# A nanobody against the helix and strand of an ACT domain protein

The surface we are looking at consists mainly of a helix, the loop leading into it, and a neighbouring strand that runs from aromatic residues into glutamates. It belongs to an ACT domain-containing protein from a Candidatus Bathyarchaeota archaeon, and the binder covering it was a 118-residue nanobody.

Target sequence: MPKTYLIKIDDRGRILIPQAVRDLMGLRPQSETVGTYDSEKNVFTLMPARQGGNYVRIVFKISDQPGSLAKVANSLASSGINLVATSSTTLVPGKLAEWEVIADVDRNYPLGERLKGIAEDLRDIVFGFEAEEAMAES

Starting nanobody: EVQLVESGGGLVQAGGSLRLSCAASGFTFSRNFMGWYRQAPGKQRVVVASIYGSGGAYYPDSVKGRFTISRDNAKNTVYLQMNSLKPEDTAVYYCAKISWSFSSGYHWGQGTQVTVSS

Structure prediction before any mutation:
């Protein structure tokens, strides 16, 4: 059963995750988290980062048609790309959407070549992509 | 606008070494994946190394152990150290930002010629 907390943000933009929640999530001092902001829902989600994880943010420009997301997701999975979080935004209804993916990939994984291959295989659906490493905010 | 400028190519004897440089501008370099590609006459452009912003690197088997990609995020520069060069390494070498679209493809530099004589 989900529990609800009322949490204050302080004058430096910090929040205190309740200790019971930190214990359940396995968060300790200096633990890293992956944060994802969904601007359409105005929700910020935190999850524990895998120790030694290499998190990358990939933003696809895709066709806004039924099944487009599923095809790209299947291709990412077939390439061995572990999806941690996703968010999609309609840019031009029925034509163009943006799909943001947070992935955890090995640092020696040829991400650029794999993403290019996915885009070429799905050329009717994927119009382009950008990728960058996720960086911790301090 | 994204600009990539390769340098360091030239003529070298087999077994020799060269170091290529690529100066980058027009984007947040430290977060972007960078790559080196090459194109021999009559062949398609193929990857020879890629590197994460944090420094993790990938190499295909044809160059693994001989080529080393590196980057200096303070200088917005990516490098390719090429050792034990062979005549089959002769190609135009291109620096690329790993961000792709059908209208523009990867963002490529203009290339630098590497010629390995036997």
């Amino acid at each position: 059963m989900p529990k609800t907390y009322l949490i204050k943000i302080d004058d430096r933009g910090r929040i205190l995750i309740p200790q019971a929640v930190r214990d359940l999530m396995g968060l300790r001092p200096q633990s890293e988290t992956v944060g994802t902001y969904d601007s359409e829902k105005n929700v910020f989600t935190l999850m524990p980062a895998r120790q030694g994880g290499n998190y990358v943010r990939i933003v696809f420009k895709i066709s806004d048609q039924p099944g487009s997301l599923a095809k790209v997701a299947n291709s990412l999975a077939s390439s061995g790309i572990n999806l941690v979080a996703t968010s999609s935004t309609t840019l031009v209804p029925g034509k163009l959407a943006e799909w943001e993916v947070i992935a955890d990939v090995d640092r020696n994984y040829p991400l650029g070549e794999r993403l290019k291959g996915i885009a070429e295989d799905l050329r009717d659906i994927v119009f382009g992509f950008e990728a960058e490493e996720a960086m911790a905010e301090s | 606008e994204v600009q990539l400028v390769e340098s360091g190519g030239g003529l070298v004897q087999a077994g020799g070494s060269l170091r290529l440089s690529c100066a980058a501008s027009g984007f947040t370099f430290s977060r972007n994946f960078m790559g080196w590609y090459r194109q021999a006459p009559g062949k398609q452009r193929v990857v020879v190394a890629s590197i994460y912003g944090s420094g993790g690197a990938y190499y295909p088997d044809s160059v693994k152990g001989r080529f080393t990609i590196s980057r200096d995020n303070a200088k917005n520069t990516v490098y390719l150290q090429m050792n034990s060069l062979k005549p089959e390494d002769t190609a135009v070498y291109y620096c690329a930002k790993i961000s792709w679209s059908f209208s523009s493809g990867y963002h490529w530099g203009q290339g630098t010629q590497v010629t390995v004589s036997s």

The structures were all modelled, so every effect on binding is a prediction, not a measurement. Numbering is sequential along each chain, with no antibody scheme.

At the start, the nanobody's CDR1 lay against target E132 and E133, and CDR2 reached from E133 to target R107. CDR3 spanned helix and strand around target F129.

## CDR2 and the acidic strand

Taken alone, the first step's substitution, G53K, was predicted to bind less tightly than the starting design. The glycine's backbone had hydrogen-bonded to target E133. The variant could not be placed reliably, so contacts cannot tell us why a lysine did poorly beside an acid.

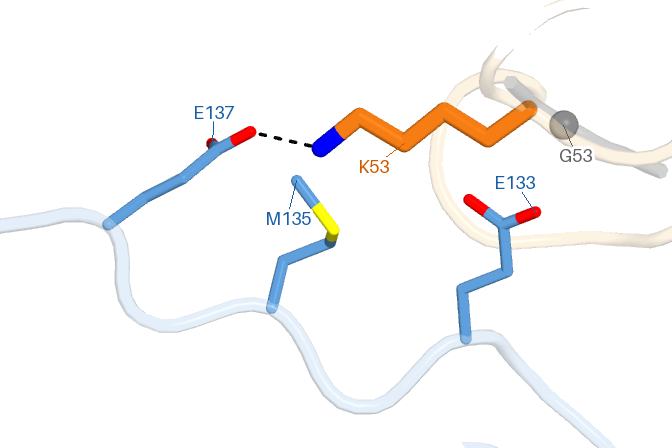
G53K near target E133, M135 and E137, with the old side chain gray, the new one orange and target residues blue. In every panel, a dashed line is a polar contact in that particular model; some don't hold up in repeat predictions, and the text doesn't count them.

The sequence containing Y52N+S54R+S99F also bound more loosely in the prediction. Binder Y52 had rested against target V56, V105, R107 and E133, while binder S54 and S99 had hydrogen-bonded to the strand's glutamates. No dependable arrangement emerged, and we cannot single out one substitution.

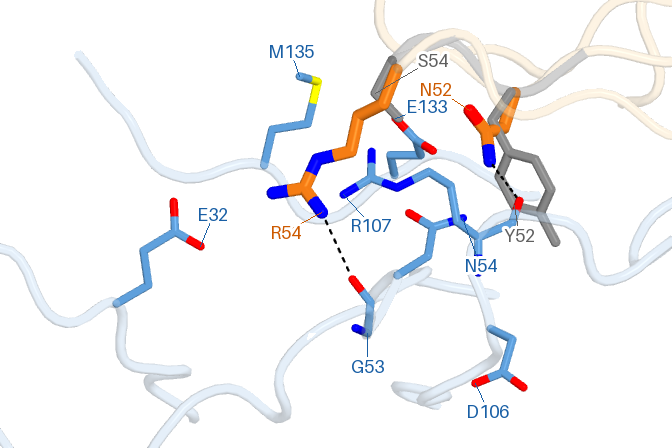
Y52N+S54R, with target residues including D106, R107 and E133.

So, G53N versus the best design so far, still the starting one: the variant was computed to bind more weakly. Its position on the target was uncertain, leaving the fate of the bond to target E133 unknown. Glycine stayed.

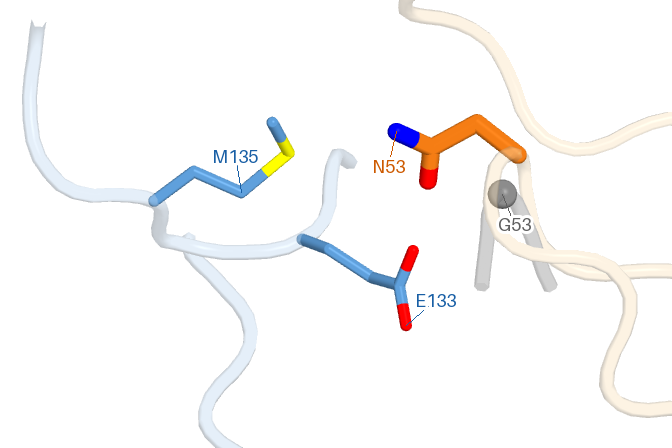
G53N beside target E133 and M135.

## CDR3 and the end of the helix

F102R left the nanobody a far stronger predicted binder, and was carried forward. Phenylalanine had simply leaned on target R123. Arginine kept that contact, hydrogen-bonded to R123's backbone, and added packing and a backbone-to-backbone bond with target F127. Elsewhere, binder Y106 reached target F129, while binder I98 eased away from target G112.

Why put one arginine next to another? Backbone carbonyls near a helix's end often have room for a hydrogen bond, and a long, positively charged donor probably suited that spot.

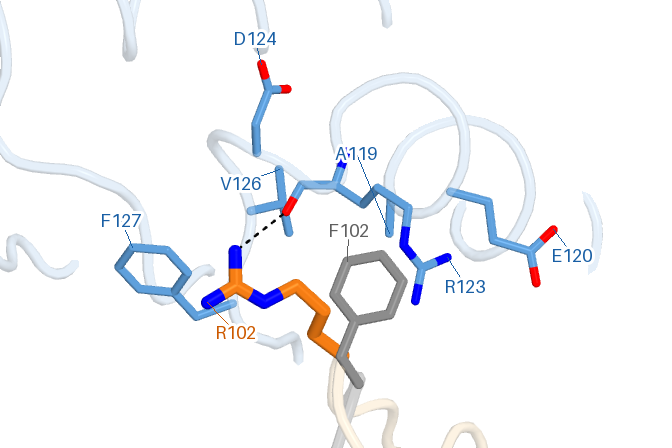
F102R among target A119, E120, R123, D124, V126 and F127.

Against the target, the R102Y variant was predicted to perform far worse than the best design so far. Tyrosine kept both interactions with target F127 but lost those with R123, suggesting that F127 alone was not enough. Hydrogen bonds from binder S99 to target E130 and from binder Y106 to target G112 also disappeared.

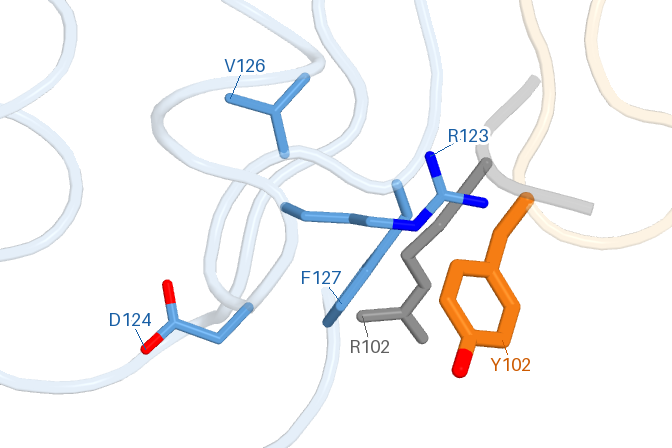
R102Y beside target R123, D124, V126 and F127.

Once R102M was made, the modelled interaction was undermined. Methionine likewise held target F127 and let go of R123, and binder S99 again lost its hydrogen bond. This side chain is long and flexible but cannot donate a hydrogen bond, so arginine's polar tip probably mattered. R102 stayed.

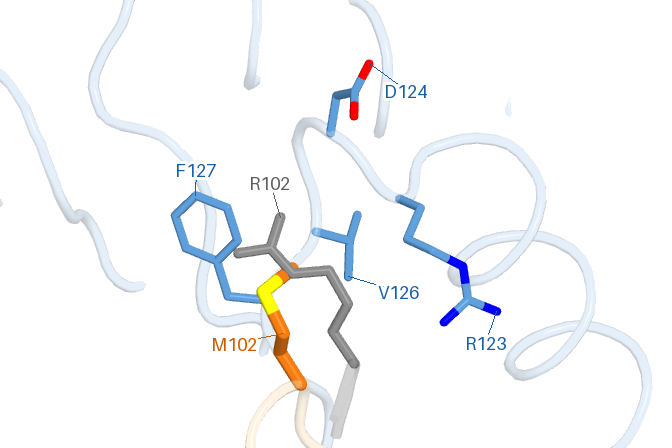
R102M beside target R123, D124, V126 and F127.

## Along the strand and the face of the helix

Taken alone, R31K was expected to bind about as tightly as the best design so far, and was not kept. Lysine retained the packing against target E132 and the backbone bond to E133, but lost the E132 salt bridge. Binder K97 and S99 also lost their polar links to target E130. Apparently these interactions contributed little, perhaps because water competes well for surface glutamates.

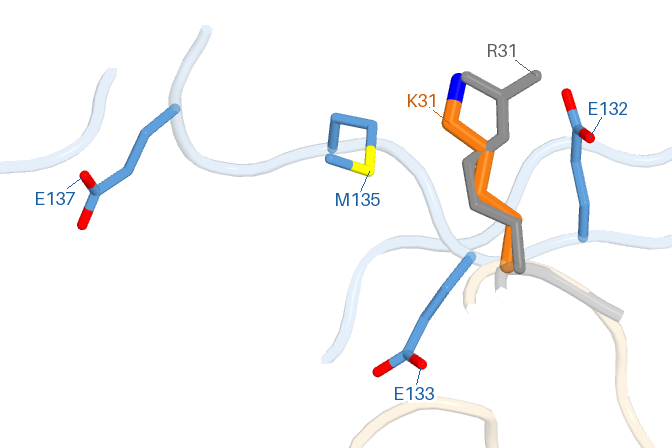
R31K near target E132, E133, M135 and E137.

The sequence containing Y106F was predicted to bind more tightly, and became the best design so far. Removing the hydroxyl removed a hydrogen bond to the backbone of target G112, yet the ring still lay against G112, K116 and F129. Binder S99 traded its hydrogen bond with target E130 for packing. The contacts do not readily explain the gain; possibly the hydroxyl's bond never repaid the cost of shedding water.

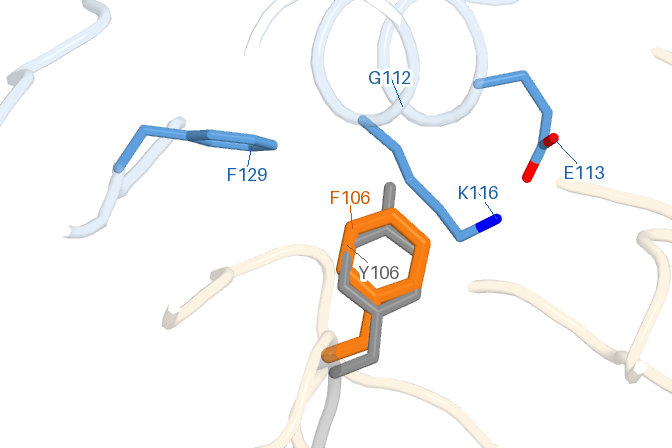
Y106F among target G112, E113, K116 and F129.

So, R31L+S54D+R102K versus the best design so far: predicted binding was far weaker, with no trustworthy placement. The original residues had supplied a salt bridge to target E132 and hydrogen bonds to target R107, E133 and R123. Aspartate may have repelled E133, and lysine may have replaced arginine poorly, but this step could not separate the causes.

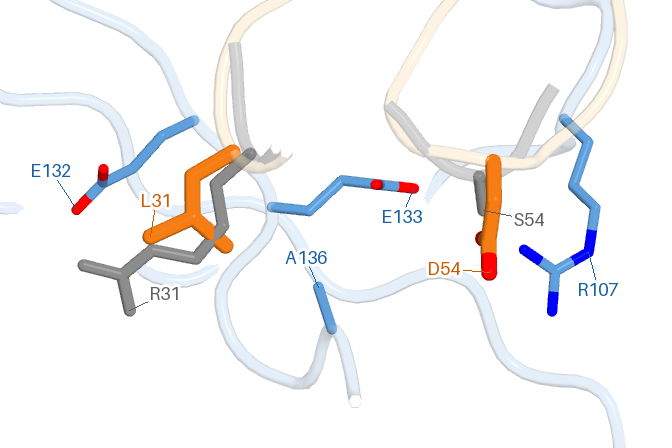
R31L+S54D near target R107, E132, E133 and A136, with the variant laid onto the earlier design's pose.

F33I+S99A+W100Y left the nanobody about equally good in predicted binding, and was not adopted. Binder F33 had contacted target V56, L111 and A131 through E133; isoleucine only grazed V56, L111 and A131. Alanine met target E130 as serine had. Tyrosine gave up tryptophan's contacts with target F127 and G128 but kept K116, A119 and F129, including the F129 backbone bond. Binder K97 lost its salt bridge. In this combination, smaller side chains seemed tolerable.

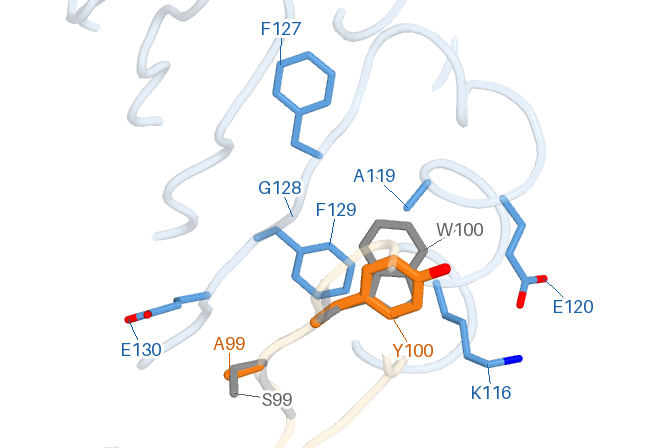
W100Y+S99A, with target residues including K116, A119, F129 and E130.

## Around target E133 and F129

Against the target, G53K, now made in the design carrying R102 and F106, performed worse in the prediction than the best design so far. Here lysine could be placed: it kept the backbone bond to target E133 and packed against that residue. However, binder S54 lost its side-chain bond to E133, and binder Y52 lost target V56. Disturbing these neighbours may have outweighed new CDR3 contacts with target G112, E120 and R123.

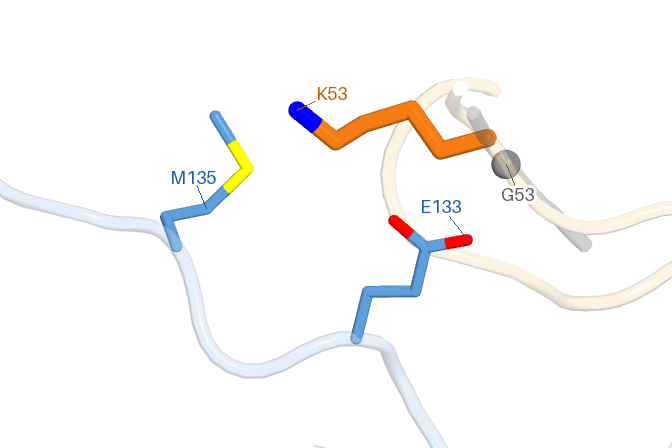
G53K beside target E133 and M135.

Once S99A+W100Y+F106Y was introduced, the computed interaction was weakened. Alanine still touched target E130, Y100 again gave up target F127 and G128, and binder K97 lost its salt bridge. Y106 regained the hydrogen bond to target G112. Given the earlier single substitution at 106, the returning hydroxyl was a plausible cause, though this step did not isolate it.

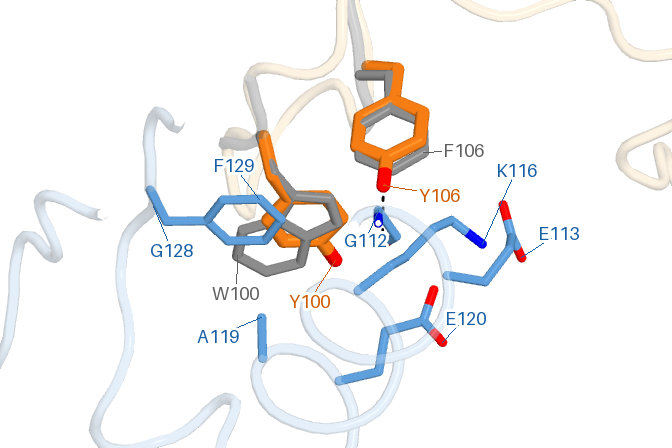
W100Y+F106Y, with target residues including G112, K116, A119 and F129.

Taken as a set, R31H+G53N+I98L was predicted to bind more tightly than the best design so far, and all three were carried forward. Histidine stayed against target E132 but lost arginine's salt bridge and its backbone bond to E133. Asparagine packed against target E133 and hydrogen-bonded to its backbone, replacing glycine's bond. Leucine, like isoleucine, only brushed the target.

Binder A57 also gained a backbone-to-backbone bond with target R107, while binder F33 lost target L111 and binder K97 lost its salt bridge. Remember that G53N alone had done worse in the starting design. Its effect may depend on its surroundings, and no single substitution can take the credit.

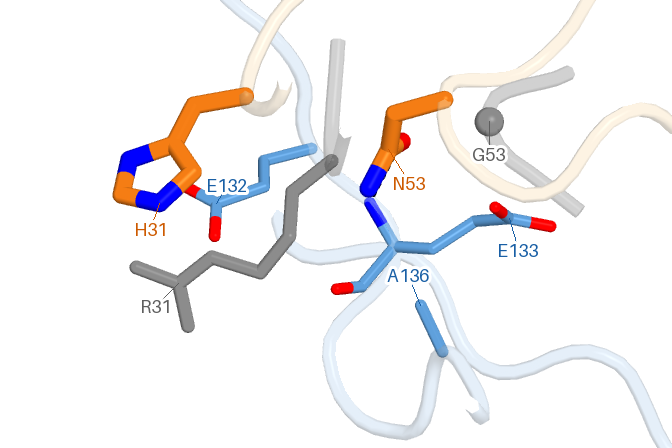
R31H+G53N near target E132, E133 and A136.

## The loops on either side of the helix

The sequence containing Y58M+S101F+R102N was modelled as binding far more loosely, and could not be positioned with confidence. Binder Y58 had rested on target P110, S101 had skimmed target F127 and G128, and R102 had held target R123 and F127. Losing that arginine would fit the earlier results, although the other substitutions may have contributed.

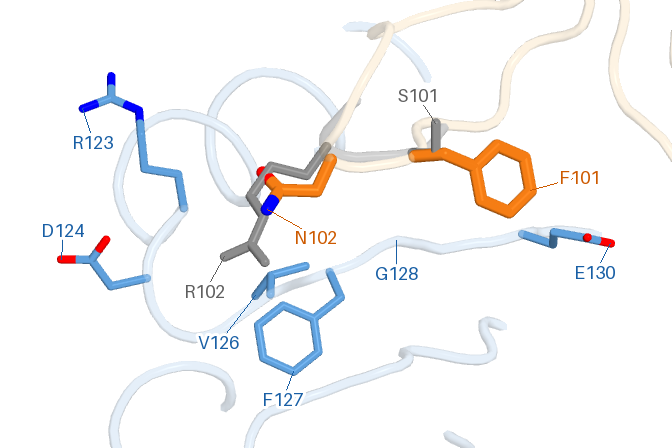
R102N+S101F, with target residues including R123, F127 and G128.

So, A57T versus the best design so far: the variant was expected to bind more weakly, and alanine stayed. Threonine lost the backbone bond to target R107 and made only glancing contact with R107 and N108. Binder Y52 lost target V56, and binder N53 exchanged its packing and side-chain bond at target E133 for a bond through its own backbone. The branched side chain may have shifted CDR2.

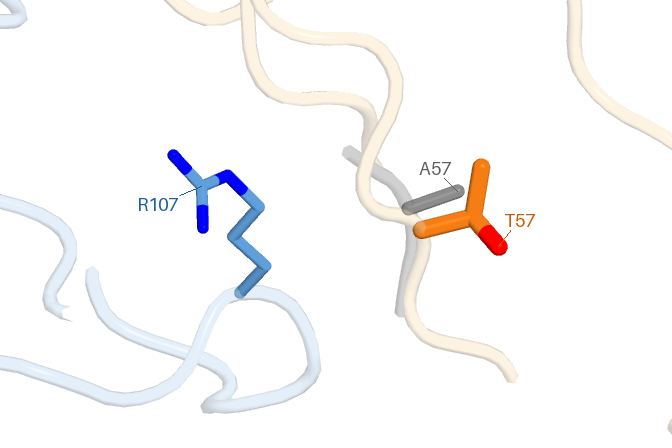
A57T beside target R107.

## The whole interface

The best design overall carried R31H+G53N+I98L+F102R+Y106F. It was predicted to bind far better than the start, with a confidently modelled interface.

Final nanobody: EVQLVESGGGLVQAGGSLRLSCAASGFTFSHNFMGWYRQAPGKQRVVVASIYNSGGAYYPDSVKGRFTISRDNAKNTVYLQMNSLKPEDTAVYYCAKLSWSRSSGFHWGQGTQVTVSS

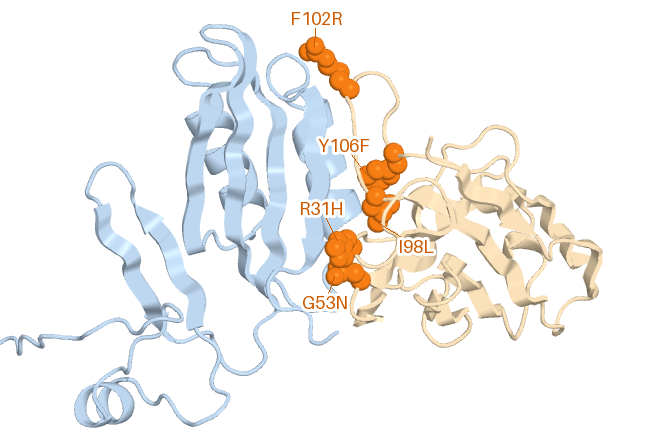
The final complex, with the target pale blue, the binder pale orange and side chains that differ from the start as orange spheres.

What, then, did this target want? Most clearly, the predictions favored arginine at binder position 102, bonding to the backbones of target R123 and F127. At 106, they favored phenylalanine over tyrosine against target G112, K116 and F129. An aromatic residue at binder position 100 bridged helix and strand, with tyrosine tolerated in one combination.

In CDR2, the favored design had an aromatic Y52 against target V56, small polar N53 and S54 at target E133, and a compact A57 paired with the backbone of target R107. Binder Y37 and V47 against target E113 were never varied, and Y58 against target P110 was never changed alone. Binder positions 31, 33 and 99 looked more forgiving.

The predictions argued against replacing R102, against lysine at 53 or threonine at 57, and against assuming that N53 would help on its own. Although the strand was acidic, the favored design made no salt bridges to it, relying instead on close packing and hydrogen bonds, many of them to the target's backbone.